# Designing a nanobody against acylphosphatase-like protein MJ0553

The target is the acylphosphatase-like domain of MJ0553 from Methanocaldococcus jannaschii.

Target sequence: TYELIIYGRVQHVGFRDRIEHIGRGLGISGVVYNHKDGTVRILANFDDEEIKELFKKSIKALEKKDKLIKIEKIEEKELNAYIEFPEGISRLSSDDILE

Starting nanobody, numbered sequentially along the chain: EVQLVESGGGLVQPGGSLRLSCAASGRTFSIKQMAWYRQAPGKGRELVAGITDKGIIVYADSVKGRFTISRDNAKNTLYLQMNSLRPEDTAVYYCVASLISNIGGLINGNPPDAYWGQGTLVTVSS

Modelled complex:
């Protein structure tokens, strides 16, 4: 399972809804949420590296489609855990946040 | 206000199976996540598996595919089915219940507002 950390103007601009749409189209299971540090975080499982890279590329492309979205950096961290998500990619409330 | 009692530990040969149970009592409706942690002799406590009230399940990579966590809400009981056991699975296994759901805390070994059981020993030895 991977954590993606997305820096920039990414909160309160409809970004999570767009990520959810992209992820469902690629068959990705996971969660996307706003972090208190201003980043958007994604916990997700990927079938292979190609799907992971396509997901990141598709997210980065949102900057061209929406002037309100600015992506400064996407960081990636592989977790030492495997997470099973009950549905495909979905939004997680701030009360359930990874800290 | 939450009490946890583990059971099911014991001695088993490598390749064997055990099923751990954790009976919760008290203010069980307030529990937002439950987990199993383990501590081997001379080592730190580590996550084995966790489950939240939203149905998210976490496994340590070392047990994925061999262990299954589940919860019976009617009995307020958490289970850990352990298959294909190995000597490195030897540890005291602790049940943990948290009143706050926090996946990061589970993974990092710092579950929030947690109540801990006293532990049950699992020994995997030839």
């Amino acid at each position: 399972t991977y954590e993606l950390i997305i820096y920039g103007r990414v909160q309160h601009v409809g970004f999570r809804d767009r990520i959810e749409h992209i992820g469902r189209g690629l068959g990705i299971s996971g969660v996307v949420y706003n972090h208190k540090d201003g980043t958007v975080r994604i916990l997700a499982n990927f079938d292979d590296e190609e799907i992971k890279e396509l997901f990141k590329k598709s997210i980065k492309a949102l900057e061209k489609k929406d002037k309100l979205i600015k992506i400064e950096k996407i960081e990636e961290k592989e977790l030492n855990a495997y997470i099973e998500f009950p549905e495909g990619i979905s939004r997680l409330s701030s009360d359930d946040i990874l800290e | 206000e939450v009490q946890l009692v583990e059971s099911g530990g014991g001695l088993v040969q490598p390749g064997g199976s055990l099923r751990l149970s954790c009976a919760a009592s008290g203010r069980t409706f307030s529990i937002k996540q439950m987990a199993w942690y383990r501590q081997a002799p001379g080592k730190g406590r580590e996550l084995v598996a966790g489950i939240t009230d939203k149905g998210i399940i976490v496994y340590a990579d070392s047990v994925k595919g061999r262990f299954t966590i589940s919860r019976d809400n009617a009995k307020n009981t958490l289970y850990l089915q352990m298959n294909s056991l190995r000597p490195e699975d030897t540890a005291v296994y602790y049940c943990v219940a948290s009143l706050i759901s926090n996946i990061g805390g589970l993974i990092n070994g710092n579950p929030p507002d947690a109540y801990w059981g006293q532990g049950t020993l699992v020994t995997v030895s030839s």

None of these binders has been made or assayed, so all structures and binding effects are predictions.

## Gly104Val

Gly104, in the binder's CDR3 loop, has no stable target contact. What does valine in place of Gly104 do?

The swap is predicted to strengthen binding, and this mutant becomes the baseline for further swaps. Val104 rests against the target's Leu43, probably covering hydrophobic surface that glycine cannot reach.

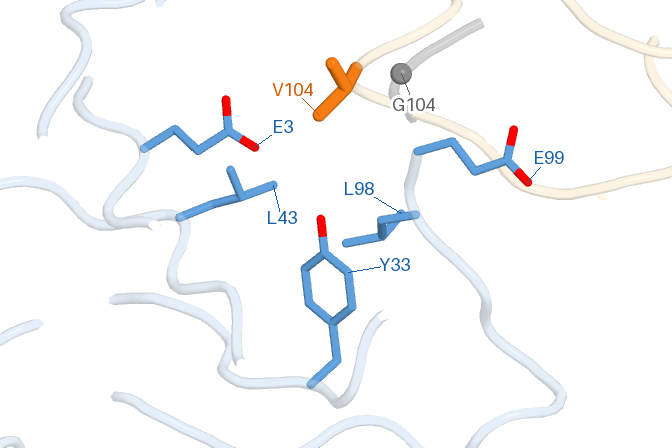
Valine (orange) in place of Gly104 (gray), with target residues in blue, including Tyr33 and Leu43. These views use one predicted model apiece and draw its polar contacts as dashes; some don't hold up in repeat predictions, and the text doesn't count them.

## Gly55Asn, Ile100Val and Ser101Leu

In CDR2, Gly55 grazes the target's Glu84 and Pro86. In CDR3, Ile100 has no lasting contact, and Ser101 brushes target Ile97 and Leu98. What follows from asparagine in place of Gly55, valine in place of Ile100 and leucine in place of Ser101?

This mutant is expected to be a stronger binder, and all three swaps are kept. Leu101 lies against target Leu92, Asp96 and Ile97, with a backbone hydrogen bond to Asp96. Val100 meets target Leu98, while Asn55 stays peripheral. Added hydrophobic packing plausibly helps, though no swap is isolated.

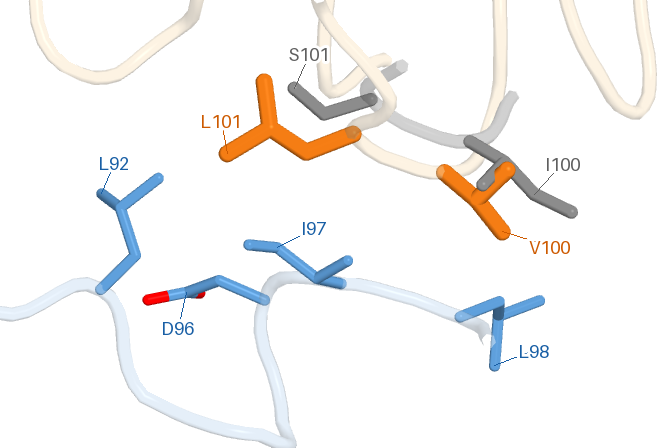
Leucine in place of Ser101 and valine in place of Ile100, with target Leu92, Asp96, Ile97 and Leu98.

## Phe29Ser, Val58Ile and Pro112Arg

The binder's Val58 sits on target Ile83, while Phe29 in CDR1 and Pro112 in CDR3 lack stable contacts. How do serine in place of Phe29, isoleucine in place of Val58 and arginine in place of Pro112 fare?

Together they are predicted to improve binding slightly, and they join the baseline. Ile58 stays on Ile83, Arg112 skims target Glu99, and Ser29 finds no partner. Isoleucine may fill the space better, but the contacts leave the cause unclear.

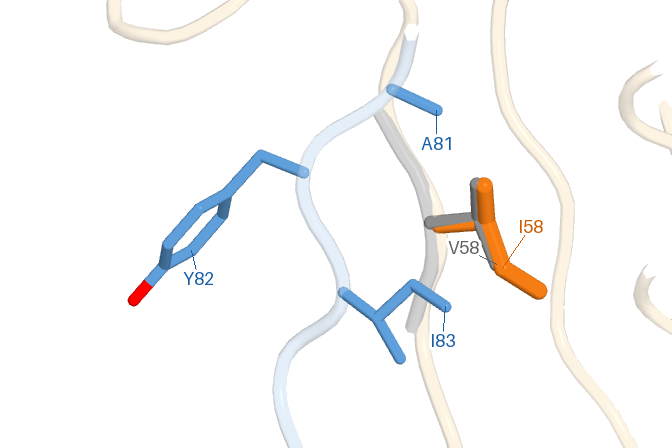
Isoleucine in place of Val58, with target Ala81, Tyr82 and Ile83.

## Asn55Gly, Leu101Ser and Val104Leu

The binder's Asn55 grazes target Glu84 and Pro86, Leu101 covers target Leu92, Asp96 and Ile97, and Val104 meets target Leu43 and Glu99. What about glycine in place of Asn55, serine in place of Leu101 and leucine in place of Val104?

Predicted binding is about the same, so the baseline stands. Ser101 hydrogen-bonds to Asp96 but gives up Leu92 and Ile97, while Leu104 additionally reaches target Leu79 and Ile97. The gain may offset the loss.

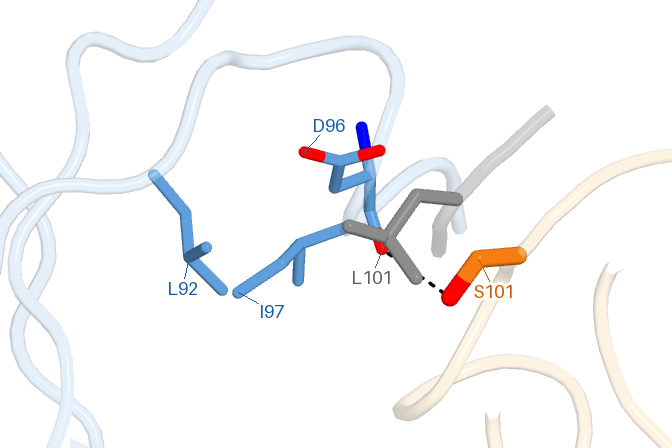
Serine in place of Leu101, with target Leu92, Asp96 and Ile97.

## Ile58Ala, Asn102Gly and Ile103Leu

The binder's Ile58 and Ile103 rest on target Ile83 and Leu43, respectively. Asn102 contacts target Leu98 and Glu99, hydrogen-bonding to the Leu98 backbone. What happens with alanine in place of Ile58, glycine in place of Asn102 and leucine in place of Ile103?

These swaps are predicted to weaken binding and are dropped. Leu103 keeps Leu43 and adds Ile83, but Ala58 and Gly102 scarcely reach the target. The two shortened residues are the likelier cause.

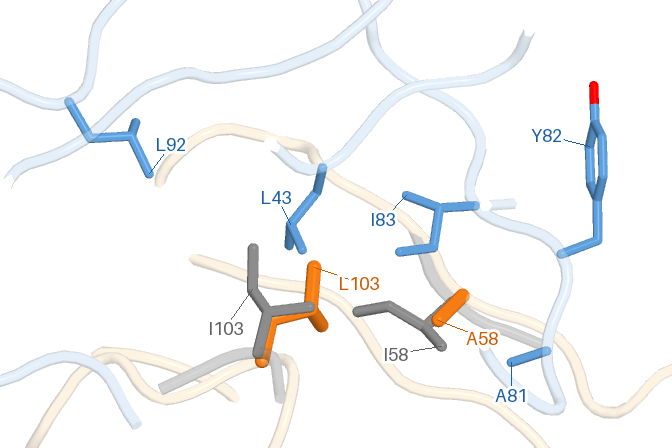
Leucine in place of Ile103 and alanine in place of Ile58, with target residues including Leu43 and Ile83.

## Lys54Phe

Lys54, in CDR2, lightly touches the target's Pro86, Leu92 and Asp96. How does phenylalanine in place of Lys54 affect binding?

A slightly weaker binder is expected, and the swap is not kept. The ring settles against Leu92 and Asp96, while the binder's Lys32 loses its salt bridge to Asp96. A bulky nonpolar ring may be a poor neighbor for that carboxylate.

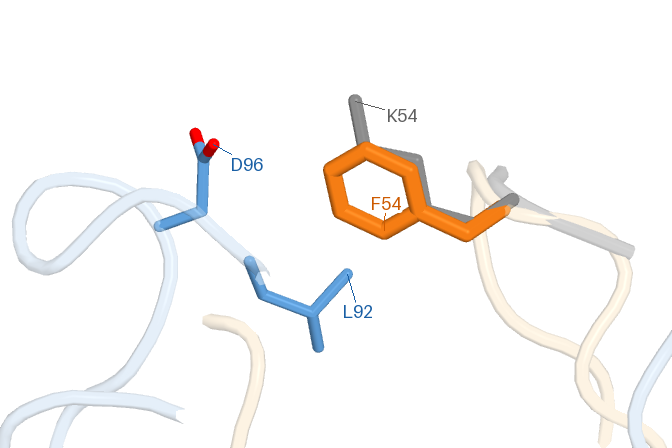
Phenylalanine in place of Lys54, with target Leu92 and Asp96.

## Gln33Glu and Asn102Asp

Gln33, in CDR1, has no stable target contact, whereas Asn102 hydrogen-bonds to the target's Leu98 backbone. What comes of glutamate in place of Gln33 and aspartate in place of Asn102?

The pair is predicted to leave binding roughly unchanged, and the baseline stays. Glu33 remains unengaged, while Asp102 loses the hydrogen bond and sits near the target's likewise negative Glu99. The contacts do not explain why this costs so little.

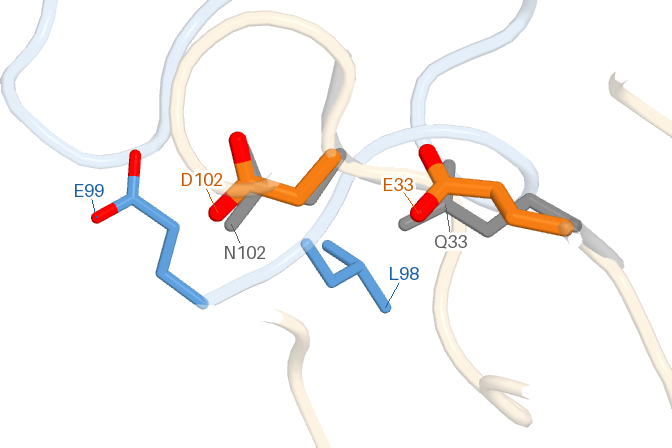
Aspartate in place of Asn102 and glutamate in place of Gln33, with target Leu98 and Glu99.

## Asn55Gly and Leu101Ser

The binder's Asn55 skims target Glu84 and Pro86, and Leu101 covers target Leu92, Asp96 and Ile97. What do glycine in place of Asn55 and serine in place of Leu101 do with Val104 retained?

They are predicted to impair binding and are discarded. Gly55 keeps the same faint contacts, but Ser101 only brushes Asp96 and Ile97, which points to lost leucine packing. The earlier mutant with these swaps differs only by Leu104, so that larger side chain appears to compensate.

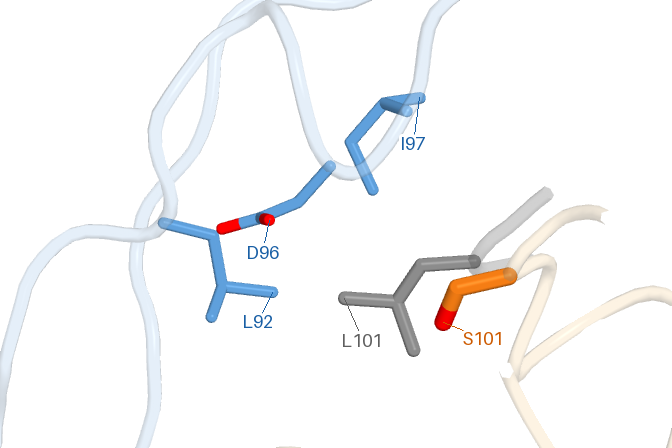
Serine in place of Leu101, with target Leu92, Asp96 and Ile97.

## Asn55Gly, Ile58Ala and Val100Glu

The binder's Ile58 sits on target Ile83 and Val100 on target Leu98, while Asn55 grazes target Glu84 and Pro86. What results from glycine in place of Asn55, alanine in place of Ile58 and glutamate in place of Val100?

This mutant is expected to be a weaker binder and is set aside. Gly55 changes little, Ala58 hardly reaches Ile83, and Glu100 still contacts Leu98. Lost packing and a charge beside a hydrophobic residue could both contribute.

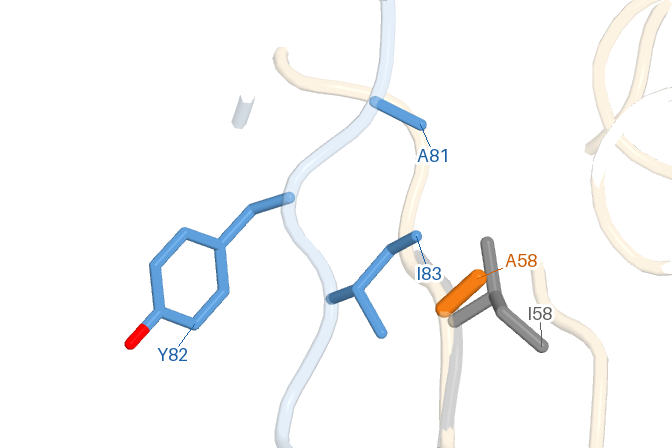
Alanine in place of Ile58, with target Ala81, Tyr82 and Ile83.

## Lys54Leu and Val104Met

The binder's Lys54 brushes target Pro86, Leu92 and Asp96, and Val104 meets target Leu43 and Glu99. How do leucine in place of Lys54 and methionine in place of Val104 fare?

Binding is predicted to strengthen slightly, and both swaps enter the baseline. Met104 spans target Glu3, Leu43 and Leu79, while Leu54 stays marginal. The binder's framework residue Asp61 also gains a backbone hydrogen bond to target Asn80. Methionine's reach may help, although neither swap is tried alone.

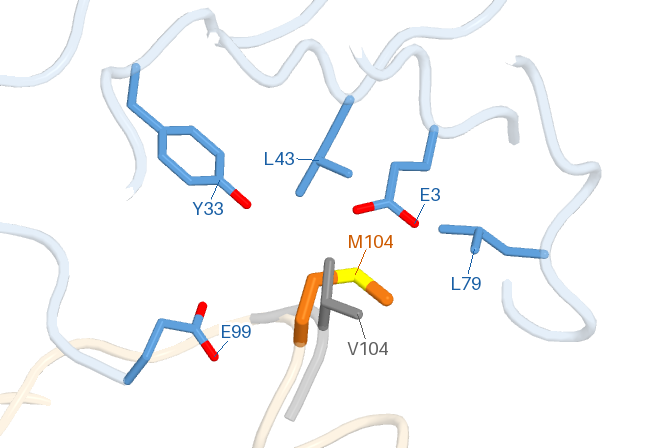
Methionine in place of Val104, with target residues including Glu3, Leu43 and Leu79.

## Leu54Trp, Ile57Met and Arg112Asn

The binder's Leu54 skims target Pro86 and Leu92, Ile57 has packing and a backbone hydrogen bond with target Glu84, and Arg112 hydrogen-bonds to the target's Glu99 backbone. What about tryptophan in place of Leu54, methionine in place of Ile57 and asparagine in place of Arg112?

The combination is predicted to impair binding, so the baseline holds. Trp54 lies against Leu92, but Met57 retains only the backbone bond and Asn112 disengages. Those losses probably outweigh anything the ring adds.

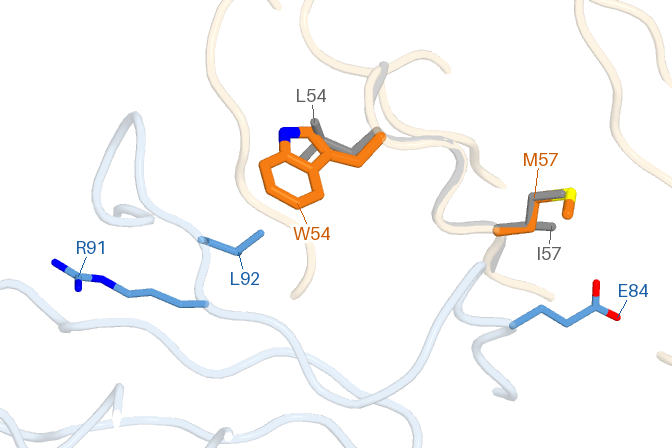
Methionine in place of Ile57 and tryptophan in place of Leu54, with target Glu84, Arg91 and Leu92.

## Tyr59Met and Met104Lys

Tyr59, in CDR2, pairs its backbone with target Tyr82, and Met104 covers target Glu3, Leu43 and Leu79. What follows from methionine in place of Tyr59 and lysine in place of Met104?

A weaker binder is expected, and neither swap is kept. Met59 preserves the pairing, but nearby Asp61 loses target Asn80 and Ala81. Lys104 forms a salt bridge with Glu3, yet leaves both leucines and approaches the target's positive Arg41. The bridge seemingly cannot repay the repulsion and lost contacts.

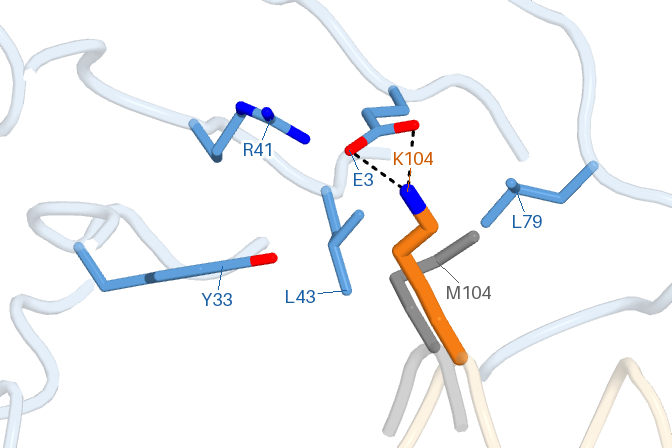
Lysine in place of Met104, with target residues including Glu3, Arg41, Leu43 and Leu79.

## Leu54Lys, Asn55Gly and Asn102Asp

The binder's Leu54 and Asn55 graze the target around Pro86, and Asn102 hydrogen-bonds to target Leu98. What happens with lysine in place of Leu54, glycine in place of Asn55 and aspartate in place of Asn102?

Little change in binding is predicted, and the baseline remains. Gly55 stays peripheral, Lys54 forms a salt bridge with target Asp96, and Asp102 lies against target Glu99. Attraction and repulsion may balance, though Asp102 is also tolerated in the earlier mutant.

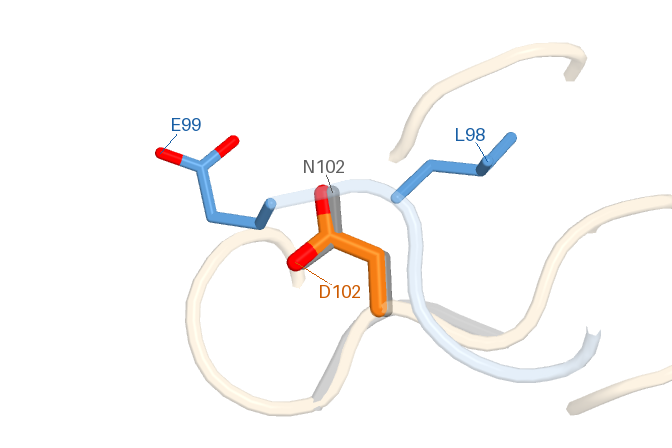
Aspartate in place of Asn102, with target Leu98 and Glu99.

## Ile56Glu, Asn102Lys and Ile107Leu

The binder's Ile56 rests on target Phe85 and Ile107 on target Ala81, while Asn102 hydrogen-bonds to target Leu98. What do glutamate in place of Ile56, lysine in place of Asn102 and leucine in place of Ile107 do?

They are predicted to weaken binding greatly and are dropped. Glu56 and Leu107 make only glancing contacts. Lys102 forms a salt bridge with target Asp96, but its neighbors Val100 and Leu101 lose packing. Trading hydrophobic contacts for charges is a plausible cause, with no single swap clearly responsible.

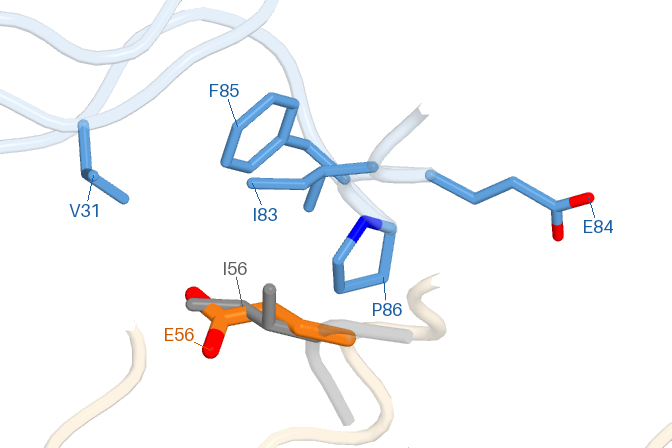
Glutamate in place of Ile56, with target residues including Val31, Glu84, Phe85 and Pro86.

## The final design and what the target favors

The best design overall is the baseline carrying Leu54 and Met104: EVQLVESGGGLVQPGGSLRLSCAASGRTSSIKQMAWYRQAPGKGRELVAGITDLNIIIYADSVKGRFTISRDNAKNTLYLQMNSLRPEDTAVYYCVASLVLNIMGLINGNPRDAYWGQGTLVTVSS

It also retains Ser29, Asn55, Ile58, Val100, Leu101 and Arg112. It is expected to be a far stronger binder than the starting nanobody, with moderate confidence in the modelled interface.

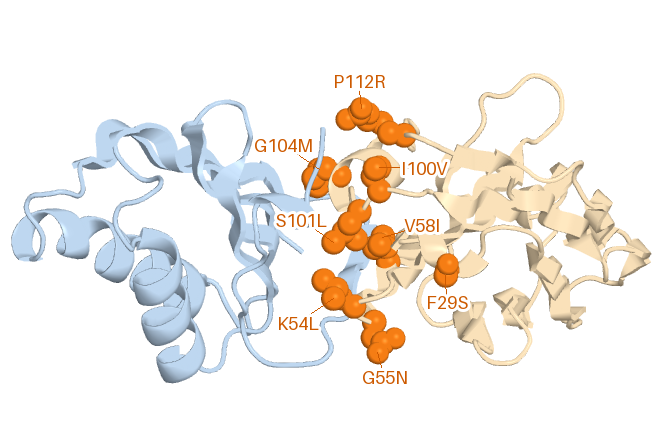
The final complex, with the target pale blue, the binder pale orange and side chains that differ from the start as orange spheres.

The predictions favor a binder whose Ile57, Tyr59 and Asp61 pair their backbones with the target's Glu84, Tyr82 and Asn80. Alongside, they favor branched hydrophobic side chains at binder positions 56, 58 and 107, covering target Phe85, Ile83 and Ala81.

In CDR3, the clearest preference is for a nonpolar side chain at 104 against target Leu43, probably best when long enough to reach Leu79, as methionine and leucine are. The binder's Ile103 shares Leu43, while Val100 and Leu101 provide packing along target Asp96 to Leu98. Binder Asn102 and Arg112 add hydrogen bonds, though the first appears dispensable.

Mostly on the evidence of combined swaps, the predictions disfavor small residues at binder positions 58 and 101, aromatic rings at 54, and charges at 56, 100 and 104. They give no support to sacrificing hydrophobic packing for a salt bridge.